Designing an antibody Fv against the transcriptional regulator YiaG

The target is YiaG, a DNA-binding transcriptional regulator with an XRE-type HTH domain, from Rhodospirillales: MLHYTDCGLENIYLANGYQVMETPYGKAVSVENARELHQRIGCDLVNGMPHLSGRQFRFLRAVMDMTQAELARPFGNDVQTIARWEKLSRVPKLANQLIRQIYLEHVGEKPSYTETVERVLSLPAAKPRLQYRDAGAGLWQQDIVAA

The starting Fv, with heavy (H:) and light (L:) chains each numbered sequentially and target residues left unprefixed: VH: DVQLQESGPSLVKPSQTLSLTCSVTGDSITKDAWSWIRKFPGNRLEYMGYVDKHGGTYYNPSLKSRISITRDTSKNQYYLDLNSVTTEDTATYYCANGLFDYWGQGTLVTVSA VL: DIVLTQSPATLSVTPGNSVSLSCRASQSVYKDLHWYQQKSHESPRLLIKYVKTRESGIPSRFRGRGRGTRFRLSINSVETEDFGMYFCQQLYRTPNTFGGGTKLEIK

A model of the two together, with the target as the first chain:
Amino acid sequence: MLHYTDCGLENIYLANGYQVMETPYGKAVSVENARELHQRIGCDLVNGMPHLSGRQFRFLRAVMDMTQAELARPFGNDVQTIARWEKLSRVPKLANQLIRQIYLEHVGEKPSYTETVERVLSLPAAKPRLQYRDAGAGLWQQDIVAA
Amino acid sequence: DVQLQESGPSLVKPSQTLSLTCSVTGDSITKDAWSWIRKFPGNRLEYMGYVDKHGGTYYNPSLKSRISITRDTSKNQYYLDLNSVTTEDTATYYCANGLFDYWGQGTLVTVSA
Amino acid sequence: DIVLTQSPATLSVTPGNSVSLSCRASQSVYKDLHWYQQKSHESPRLLIKYVKTRESGIPSRFRGRGRGTRFRLSINSVETEDFGMYFCQQLYRTPNTFGGGTKLEIK
């Protein structure tokens, strides 16, 4: 079990699919198919979290390979506003909704705005942690662990 | 080409342990994850669990304390043990790799007094 | 667990006609929906991965579509070798789950 913090989030855990190595500069972590893992985490954030933190907002932007300036354009905000949001414990309501739409479009989904809003409003309280498991060859799954 | 073949008893008595072997040829089992799946009468498929390329395991919670999956890298084999079986465990058992693109032929195991 | 509901349970078709098989998930599985064919006395065979990507050697008459919770497998101009069981599977969330299957049989 690894507490995976290299992605910039505090609540991500990996059951397998990683390797910890000792280096002259400290411990290093290698993750199987990290790009697929990050995309999976992003999908779970936009569809499973009733609210997004600034760290989660920054993570979604990073997964889309967008700069703060590039994201500012569709938001109609300046870069400094994006940067400030990424430091908040909870991003503004409209920013929360718009980044979900942008992210879902990025991964090839085409949800309606109304459907996305209704789904998010019906979400239960967020789980305290997200756990992932590599089912083989870097095929990452959301890992549901019984309490 | 990777090939998988299940082997083990075709008849097991209730309360006993069902033990199966999957023999893998064509590649080392250390390079992939290896799964067990079963198909009940009536065509219902159930994913049972796997052993990963580092020897770690995952088990379907429905089978919790009853299931064990192990491997022997020197024999290139992996194993299923299912404890305390009942007639509801009668099924065809398949081995497969982690991406499910290679499957064994399947072996029917009947649990009967 | 994510439940996959396949319909119809049985589908009778004359060779040469086209069919469409349904798979509905109890919650979104995004693109992690895969289709298998199982003929009598054979093991399951992966047909389509990630909703629409055909596995190597799978004929183009097999096509998948869908997103989220609703998925379909289409077979254009069914051939005699296509008869058998078809299963959908999700790999999004543990445990992996399969649909109940659709039996494709000759009319």
């Amino acid at each position: 079990m690894l507490h995976y913090t290299d992605c910039g989030l505090e609540n991500i855990y990996l059951a397998n699919g990683y390797q910890v190595m000792e280096t002259p500069y400290g411990k290093a972590v290698s993750v199987e198919n990290a790009r697929e893992l990050h995309q999976r985490i992003g999908c779970d954030l936009v569809n499973g979290m009733p609210h997004l933190s600034g760290r989660q907002f920054r993570f979604l932007r990073a997964v889309m390979d967008m700069t703060q300036a590039e994201l500012a354009r569709p938001f109609g905000n300046d870069v400094q506003t994006i940067a400030r949001w990424e430091k908040l414990s909870r991003v503004p309501k409209l920013a929360n909704q718009l980044i979900r739409q942008i992210y879902l479009e990025h991964v090839g989904e085409k949800p309606s705005y109304t459907e996305t809003v209704e789904r998010v409003l019906s979400l239960p309280a967020a789980k305290p942690r997200l756990q992932y498991r590599d089912a083989g060859a870097g095929l990452w799954q959301q890992d549901i662990v019984a309490a | 080409d990777v090939q998988l073949q299940e082997s083990g008893p075709s008849l097991v008595k209730p309360s006993q342990t069902l033990s199966l072997t999957c023999s893998v040829t064509g590649d080392s089992i250390t390079k992939d994850a290896w799964s067990w799946i079963r198909k009940f009468p009536g065509n219902r498929l159930e994913y049972m669990g796997y052993v990963d390329k580092h020897g770690g395991t995952y088990y379907n919670p429905s089978l919790k304390s009853r299931i064990s999956i192990t491997r022997d890298t020197s024999k290139n084999q992996y194993y299923l043990d299912l404890n305390s079986v009942t007639t509801e465990d009668t099924a065809t058992y398949y081995c497969a790799n982690g991406l499910f693109d290679y499957w064994g032929q399947g072996t029917l195991v009947t649990v009967s007094a | 667990d994510i439940v996959l509901t396949q319909s119809p349970a049985t589908l009778s078709v004359t060779p040469g006609n086209s069919v469409s098989l349904s798979c509905r998930a109890s919650q979104s599985v995004y693109k992690d929906l895969h289709w298998y064919q199982q003929k009598s006395h054979e093991s399951p065979r992966l047909l389509i991965k990630y909703v629409k990507t055909r596995e190597s050697g799978i004929p183009s008459r097999f096509r998948g579509r869908g997103r989220g919770t609703r998925f379909r497998l289409s077979i254009n101009s069914v051939e005699t070798e296509d008869f058998g069981m078809y299963f959908c599977q999700q790999l999004y969330r543990t445990p992996n789950t399969f649909g109940g299957g659709t039996k494709l049989e000759i009319k």

All structures and binding effects here are predictions from computer models, not measurements.

1. Does H:T57D make the antibody bind the target better? H:Thr57, in CDR-H2, only grazes the target's Arg133. Prediction: No, binding stays about the same. The aspartate also just brushes Arg133, and L:Tyr92 stops packing against Asp44. A negative charge near an arginine looks attractive, but no salt bridge forms, which may be why it adds nothing. The starting design remains the parent sequence, the best so far and the base for the next change.

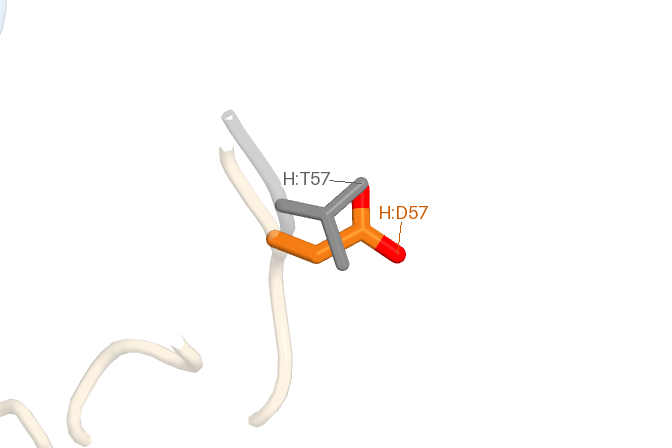
H:T57D, with the old side chain gray and the new one orange; target residues are blue in close-ups, but none is near enough to be drawn here. Only one of the repeated predictions is pictured each time, with dashes for its possible hydrogen bonds; the description keeps to bonds found in a majority of the models.

2. What happens to binding when the antibody carries L:Y92R? In CDR-L3, L:Tyr92 lies against Arg40 and Asp44 on a target helix, hydrogen-bonds to Asp44, and pairs backbone to backbone with Gln142. Prediction: Binding probably improves. Arginine keeps the backbone bond and forms a salt bridge with Asp44. Elsewhere, L:Tyr30 settles against Val107, and the framework residue L:Arg67 against Glu109 and Lys110. A flexible polar side chain may suit this charged helix better than a rigid ring. This mutant becomes the parent sequence.

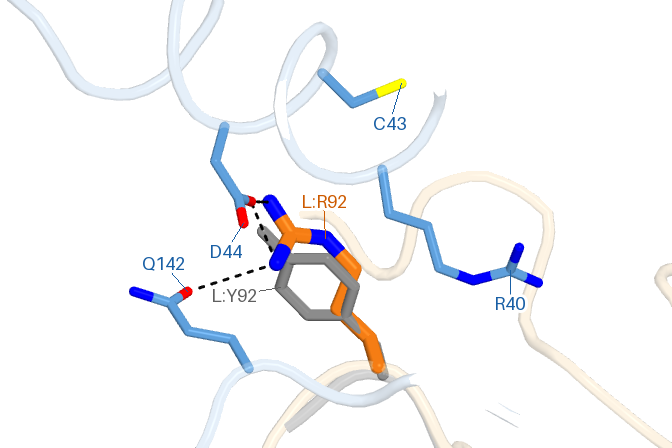
L:Y92R with the target's Arg40, Cys43, Asp44 and Gln142.

3. How does L:R92Q affect the thermodynamic favorability of binding? L:Arg92 holds the salt bridge to Asp44 and the backbone bond to Gln142. Prediction: It is essentially unaffected. Glutamine loses the salt bridge but keeps the backbone bond, while L:Tyr30 leaves Val107 and hydrogen-bonds to Asp44. The positive charge therefore seems dispensable, perhaps because Asp44 finds another partner. The parent sequence keeps its arginine.

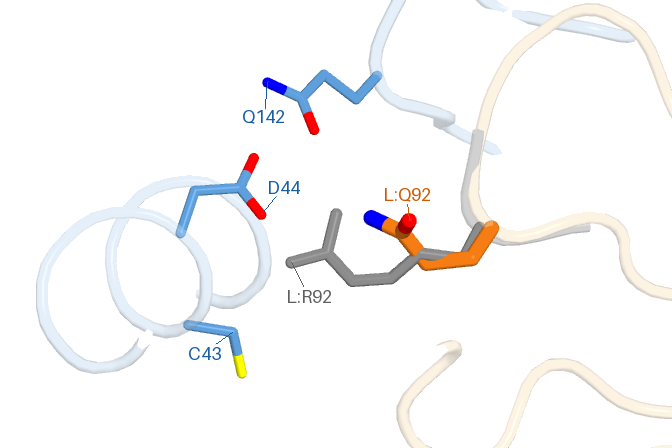
L:R92Q with the target's Cys43, Asp44 and Gln142.

4. Does H:L99V + L:K31D give the target a stronger partner than the parent sequence? H:Leu99 in CDR-H3 rests on Leu139, and L:Lys31 in CDR-L1 lightly touches Glu36, Gln39 and Arg40. Prediction: No, a weaker one. The shorter valine hardly reaches Leu139, and the aspartate has no lasting contact. L:Tyr30 also loses Val107, and L:Arg67 loses Lys110. Thinner hydrophobic packing or the charge reversal near Glu36 could be responsible, and this mutant alone cannot separate them. Neither change is kept.

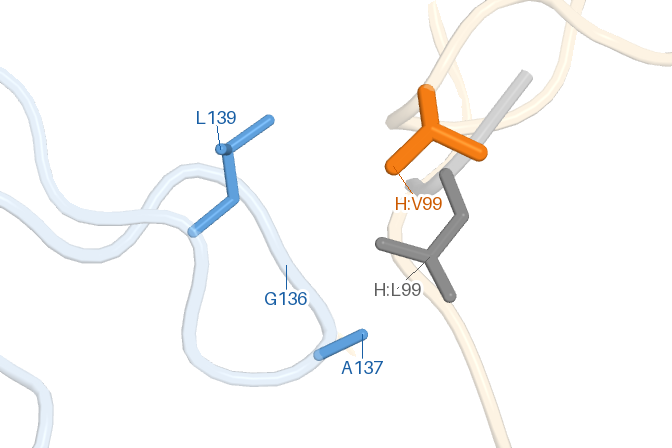
H:L99V with the target's Gly136, Ala137 and Leu139.

5. Does L:D32S + L:R92Q hurt or help binding? Both old residues form salt bridges to the target helix, L:Asp32 of CDR-L1 with Arg40 and L:Arg92 with Asp44. Prediction: Neither. The serine and glutamine each hydrogen-bond to Arg40, the backbone bond to Gln142 survives, and L:Tyr30 again trades Val107 for a hydrogen bond to Asp44. Neutral hydrogen bonds apparently stand in for the ion pairs, plausibly because charged groups pay heavily for shedding water. The parent sequence is unchanged.

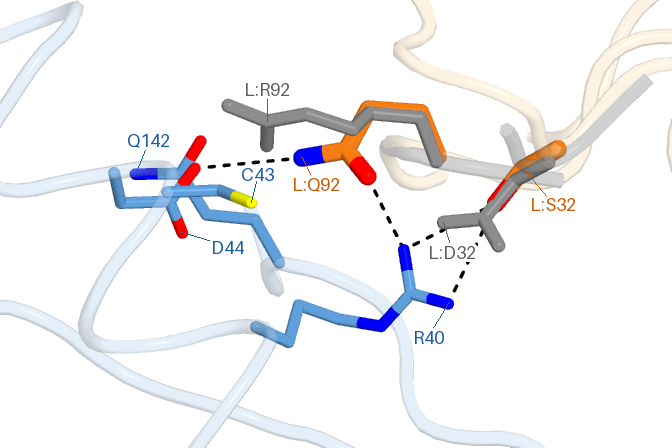
L:D32S + L:R92Q with the target's Arg40, Cys43, Asp44 and Gln142.

6. Does H:Y58W make the antibody bind better? H:Tyr58 in CDR-H2 leans against Arg133, on a target strand. Prediction: No, binding stays about the same. Tryptophan leans on the same arginine, and hydrogen bonds appear from H:Tyr50 to Arg133 and from L:Ser28 to Glu109, without a clear benefit. Either ring can probably offer the flat face that arginine likes to lie against. Tyrosine stays in the parent sequence.

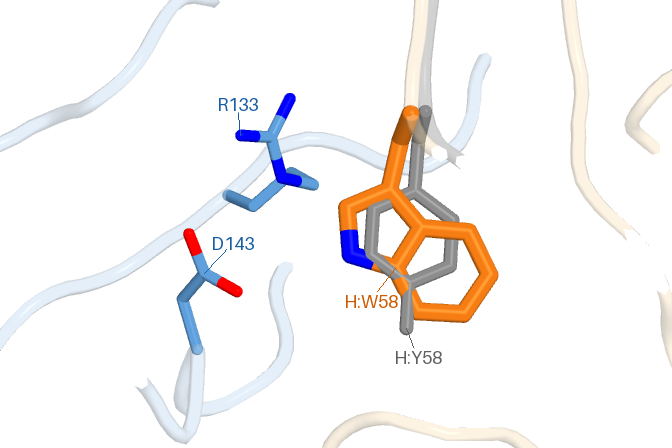
H:Y58W with the target's Arg133 and Asp143.

7. What happens to binding with H:Y58H + L:T94D? H:Tyr58 contacts Arg133. L:Thr94, in CDR-L3, fits against Gln141 and Asp143, pairs its backbone with that of Gln142, and hydrogen-bonds to Asp143 and the Ile144 backbone. Prediction: Binding probably deteriorates sharply. The modelled complex is too uncertain for new contacts to be read. Repulsion between the new aspartate and Asp143 is a reasonable guess, though the smaller ring of H:His58 may contribute too. Both changes are dropped.

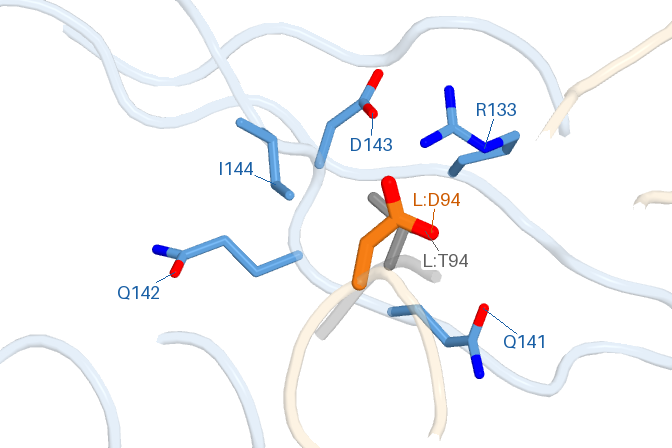
L:T94D with the target's Arg133 and Gln141 through Ile144.

8. How is the favorability of binding affected by L:T94M? L:Thr94 grips the stretch from Gln141 to Ile144, where a target strand runs into a loop, through both packing and hydrogen bonds. Prediction: It goes down a long way. Methionine retains the Gln141 contact and the backbone bond to Gln142, but loses hold of Asp143 and Ile144. The backbone of L:Leu91 also lets go of Gln141, while L:Tyr30 exchanges Val107 for a bond to the Cys43 backbone. A long side chain with no hydroxyl seems a poor match for this polar spot. The parent sequence stands.

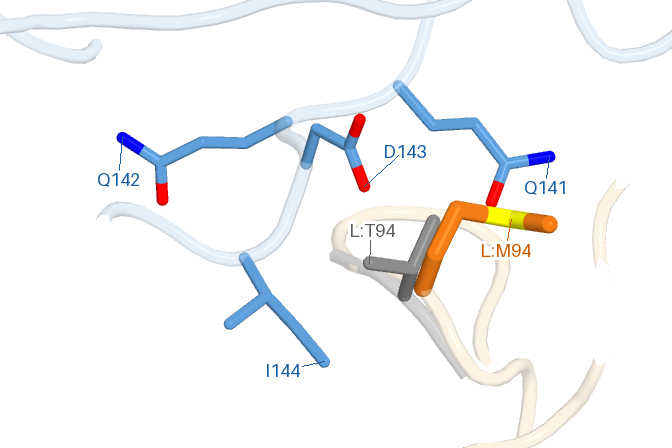
L:T94M with the target's Gln141 through Ile144.

9. Does H:L99V alone give the target a stronger partner? In the parent sequence, H:Leu99 makes a hydrophobic contact with Leu139. Prediction: No, an equivalent one. Valine merely skims Gly136 and Ala137, so close packing on Leu139 from this position appears optional. That points to L:K31D, alone or in combination, as the likely source of the loss in mutant 4. Leucine is retained.

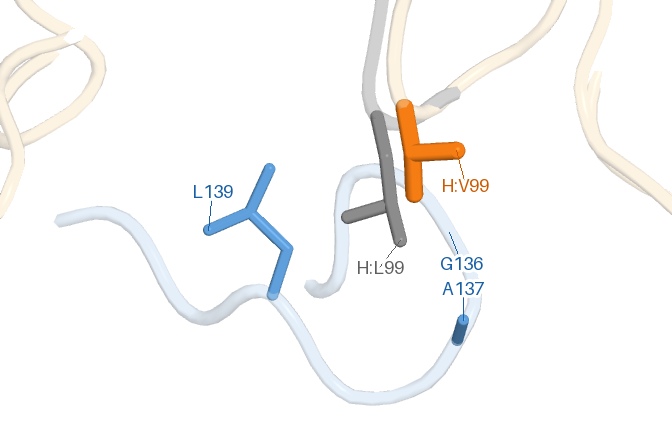
H:L99V beside the target's Gly136, Ala137 and Leu139.

10. Does H:D52S hurt or help binding? H:Asp52 in CDR-H2 hydrogen-bonds to Asn16, in a target loop. Prediction: It hurts. Serine finds no consistent partner on the target, and L:Arg67 slips off Lys110. A carboxylate is a good acceptor for asparagine's amide, and serine is probably too short to take over the job. The parent sequence keeps aspartate.

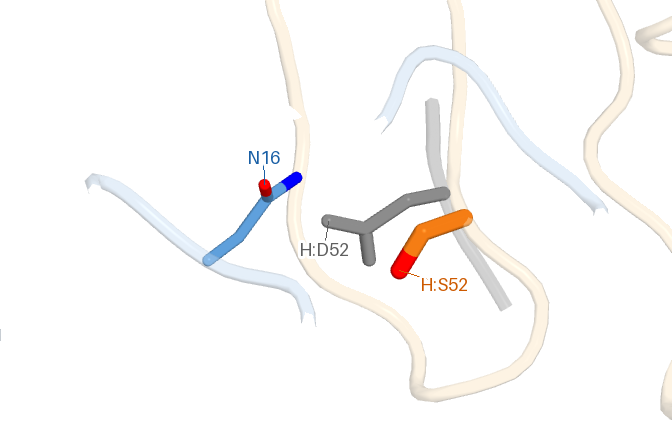
H:D52S with the target's Asn16.

11. Does H:K53R + L:Y30H make the antibody bind better? H:Lys53 in CDR-H2 only just reaches Glu32. L:Tyr30 in CDR-L1 hydrogen-bonds to Gln39 and lies across Arg40, Cys43 and Val107. Prediction: No, it binds worse. Arginine makes a salt bridge with Glu32. Histidine keeps Cys43 and bonds to Glu109, but gives up the tyrosine's other contacts, and L:Arg67 loses Lys110. Lost coverage of the helix may outweigh the new salt bridge, although neither change is tested alone. Both are discarded.

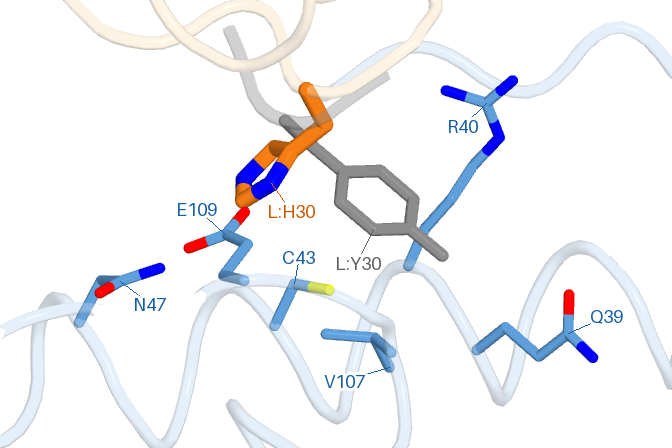
L:Y30H with the target's Gln39, Arg40, Cys43, Asn47, Val107 and Glu109.

12. What happens to binding when the antibody carries L:T94Y? L:Thr94 nestles against Gln141 and Asp143, with hydrogen bonds to Asp143 and the backbones of Gln142 and Ile144. Prediction: Binding probably deteriorates severely. No reliable arrangement of the complex emerges, so contacts cannot explain the result. Tyrosine has a hydroxyl too, but carries it at the far end of a bulky ring, presumably out of place for threonine's bonds. The change is not carried forward.

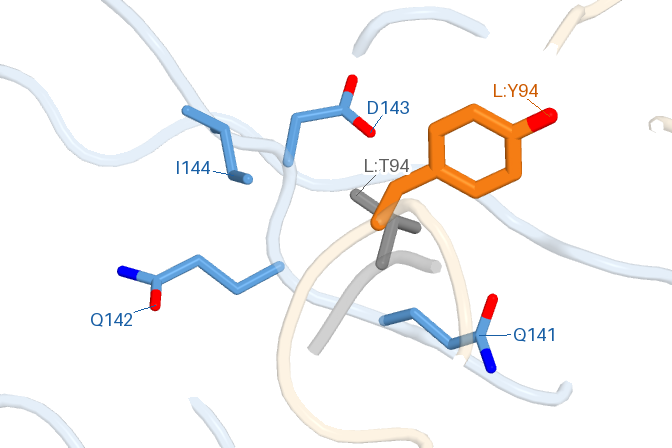
L:T94Y with the target's Gln141 through Ile144.

13. How does L:T94I affect the favorability of binding? Isoleucine shares the branched shape of L:Thr94, which sits against Gln141 and Asp143, but has no hydroxyl to offer Asp143 or the Ile144 backbone. Prediction: It goes down steeply. Isoleucine preserves the local packing and the backbone bond to Gln142, yet the hydrogen bonds to Asp143 and Ile144 vanish, and L:Tyr50 in CDR-L2 comes away from Leu139. Shape alone seems insufficient, which suggests that the hydroxyl is what matters. The parent sequence keeps threonine.

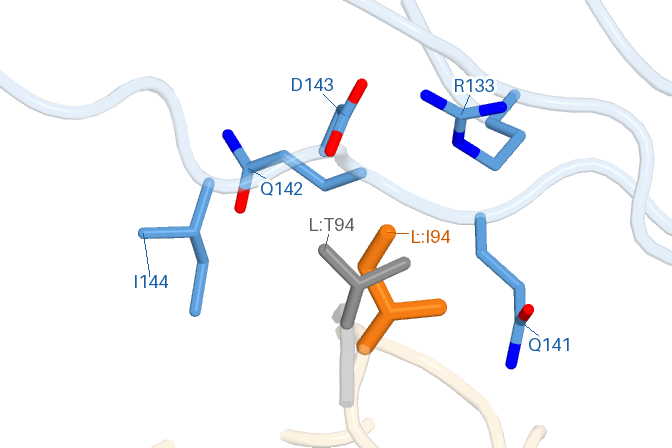
L:T94I with the target's Arg133 and Gln141 through Ile144.

14. Does H:G56V + L:D32L give the target a stronger partner than the parent sequence? H:Gly56 in CDR-H2 has no stable contact with the target, and L:Asp32 forms a salt bridge with Arg40. Prediction: Yes, a much stronger one. Valine packs against Asn16, and leucine against Arg40. H:Tyr50 and the backbone of H:Thr57 gain hydrogen bonds to Arg133, while L:Tyr30 leaves Val107 and bonds to the Cys43 backbone. Valine may fill a gap and steady CDR-H2, and leucine may suit the hydrocarbon stem of Arg40, but the credit cannot be divided between them. This mutant becomes the parent sequence.

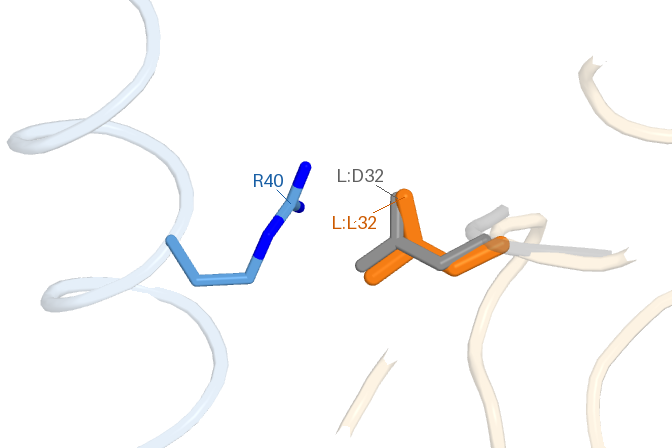
L:D32L with the target's Arg40.

15. Does L:Y30N hurt or help binding? L:Tyr30 now covers Arg40 and Cys43, and hydrogen-bonds to the Asp44 side chain and the backbones of Cys43 and Asp44. Prediction: It hurts. Asparagine makes only glancing contact with Arg40, Cys43 and Glu109. L:Arg93 picks up a salt bridge to Asp44, while L:Arg67 loses Lys110. As with histidine in mutant 11, a smaller side chain seems unable to span the helix surface. The change is dropped.

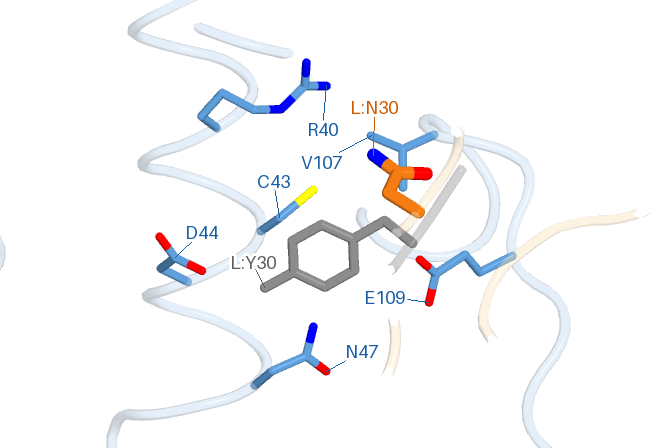
L:Y30N with the target's Arg40, Cys43, Asp44, Asn47, Val107 and Glu109.

The best design overall carries H:G56V + L:D32L + L:Y92R and is predicted to bind far better than the start, with a confidently modelled interface: VH: DVQLQESGPSLVKPSQTLSLTCSVTGDSITKDAWSWIRKFPGNRLEYMGYVDKHGVTYYNPSLKSRISITRDTSKNQYYLDLNSVTTEDTATYYCANGLFDYWGQGTLVTVSA VL: DIVLTQSPATLSVTPGNSVSLSCRASQSVYKLLHWYQQKSHESPRLLIKYVKTRESGIPSRFRGRGRGTRFRLSINSVETEDFGMYFCQQLRRTPNTFGGGTKLEIK

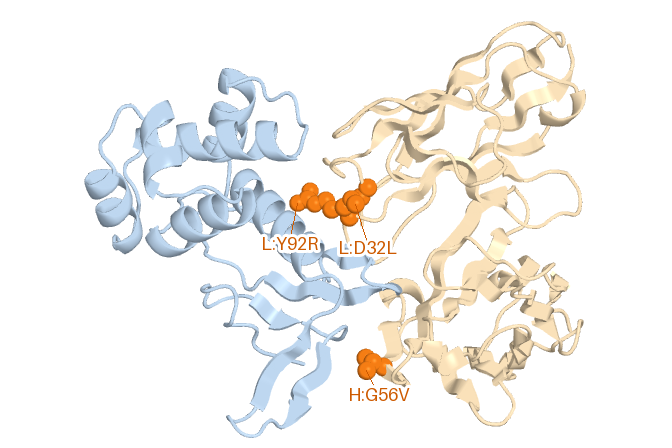
The final complex, with the target pale blue, the antibody pale orange, and the side chains that differ from the start as orange spheres.

What does YiaG want from a binder? Above all, the predictions favor a CDR-L3 that lies along the target from Gln141 to Ile144, held by backbone hydrogen bonds and by L:Thr94. That position seems to need a small side chain with a well-placed hydroxyl.

On the helix bearing Arg40, Cys43 and Asp44, they favor tyrosine at L:30 for its broad ring and hydrogen bonding, and a flexible polar residue, arginine or glutamine, at L:92. In CDR-H2, they favor aspartate at H:52 for Asn16 and accept either tyrosine or tryptophan at H:58 against Arg133. The largest predicted gain comes from adding nonpolar packing at H:56 and L:32 together, while H:99 tolerates leucine or valine.

The predictions argue against bulky or nonpolar replacements for L:Thr94, and against shrinking L:Tyr30 or H:Asp52. Aspartate at L:94 or L:31 is also suspect, though each appears only alongside another change. Salt bridges are a poor guide here, since those to Arg40 and Asp44 can give way to neutral contacts with no predicted loss of binding.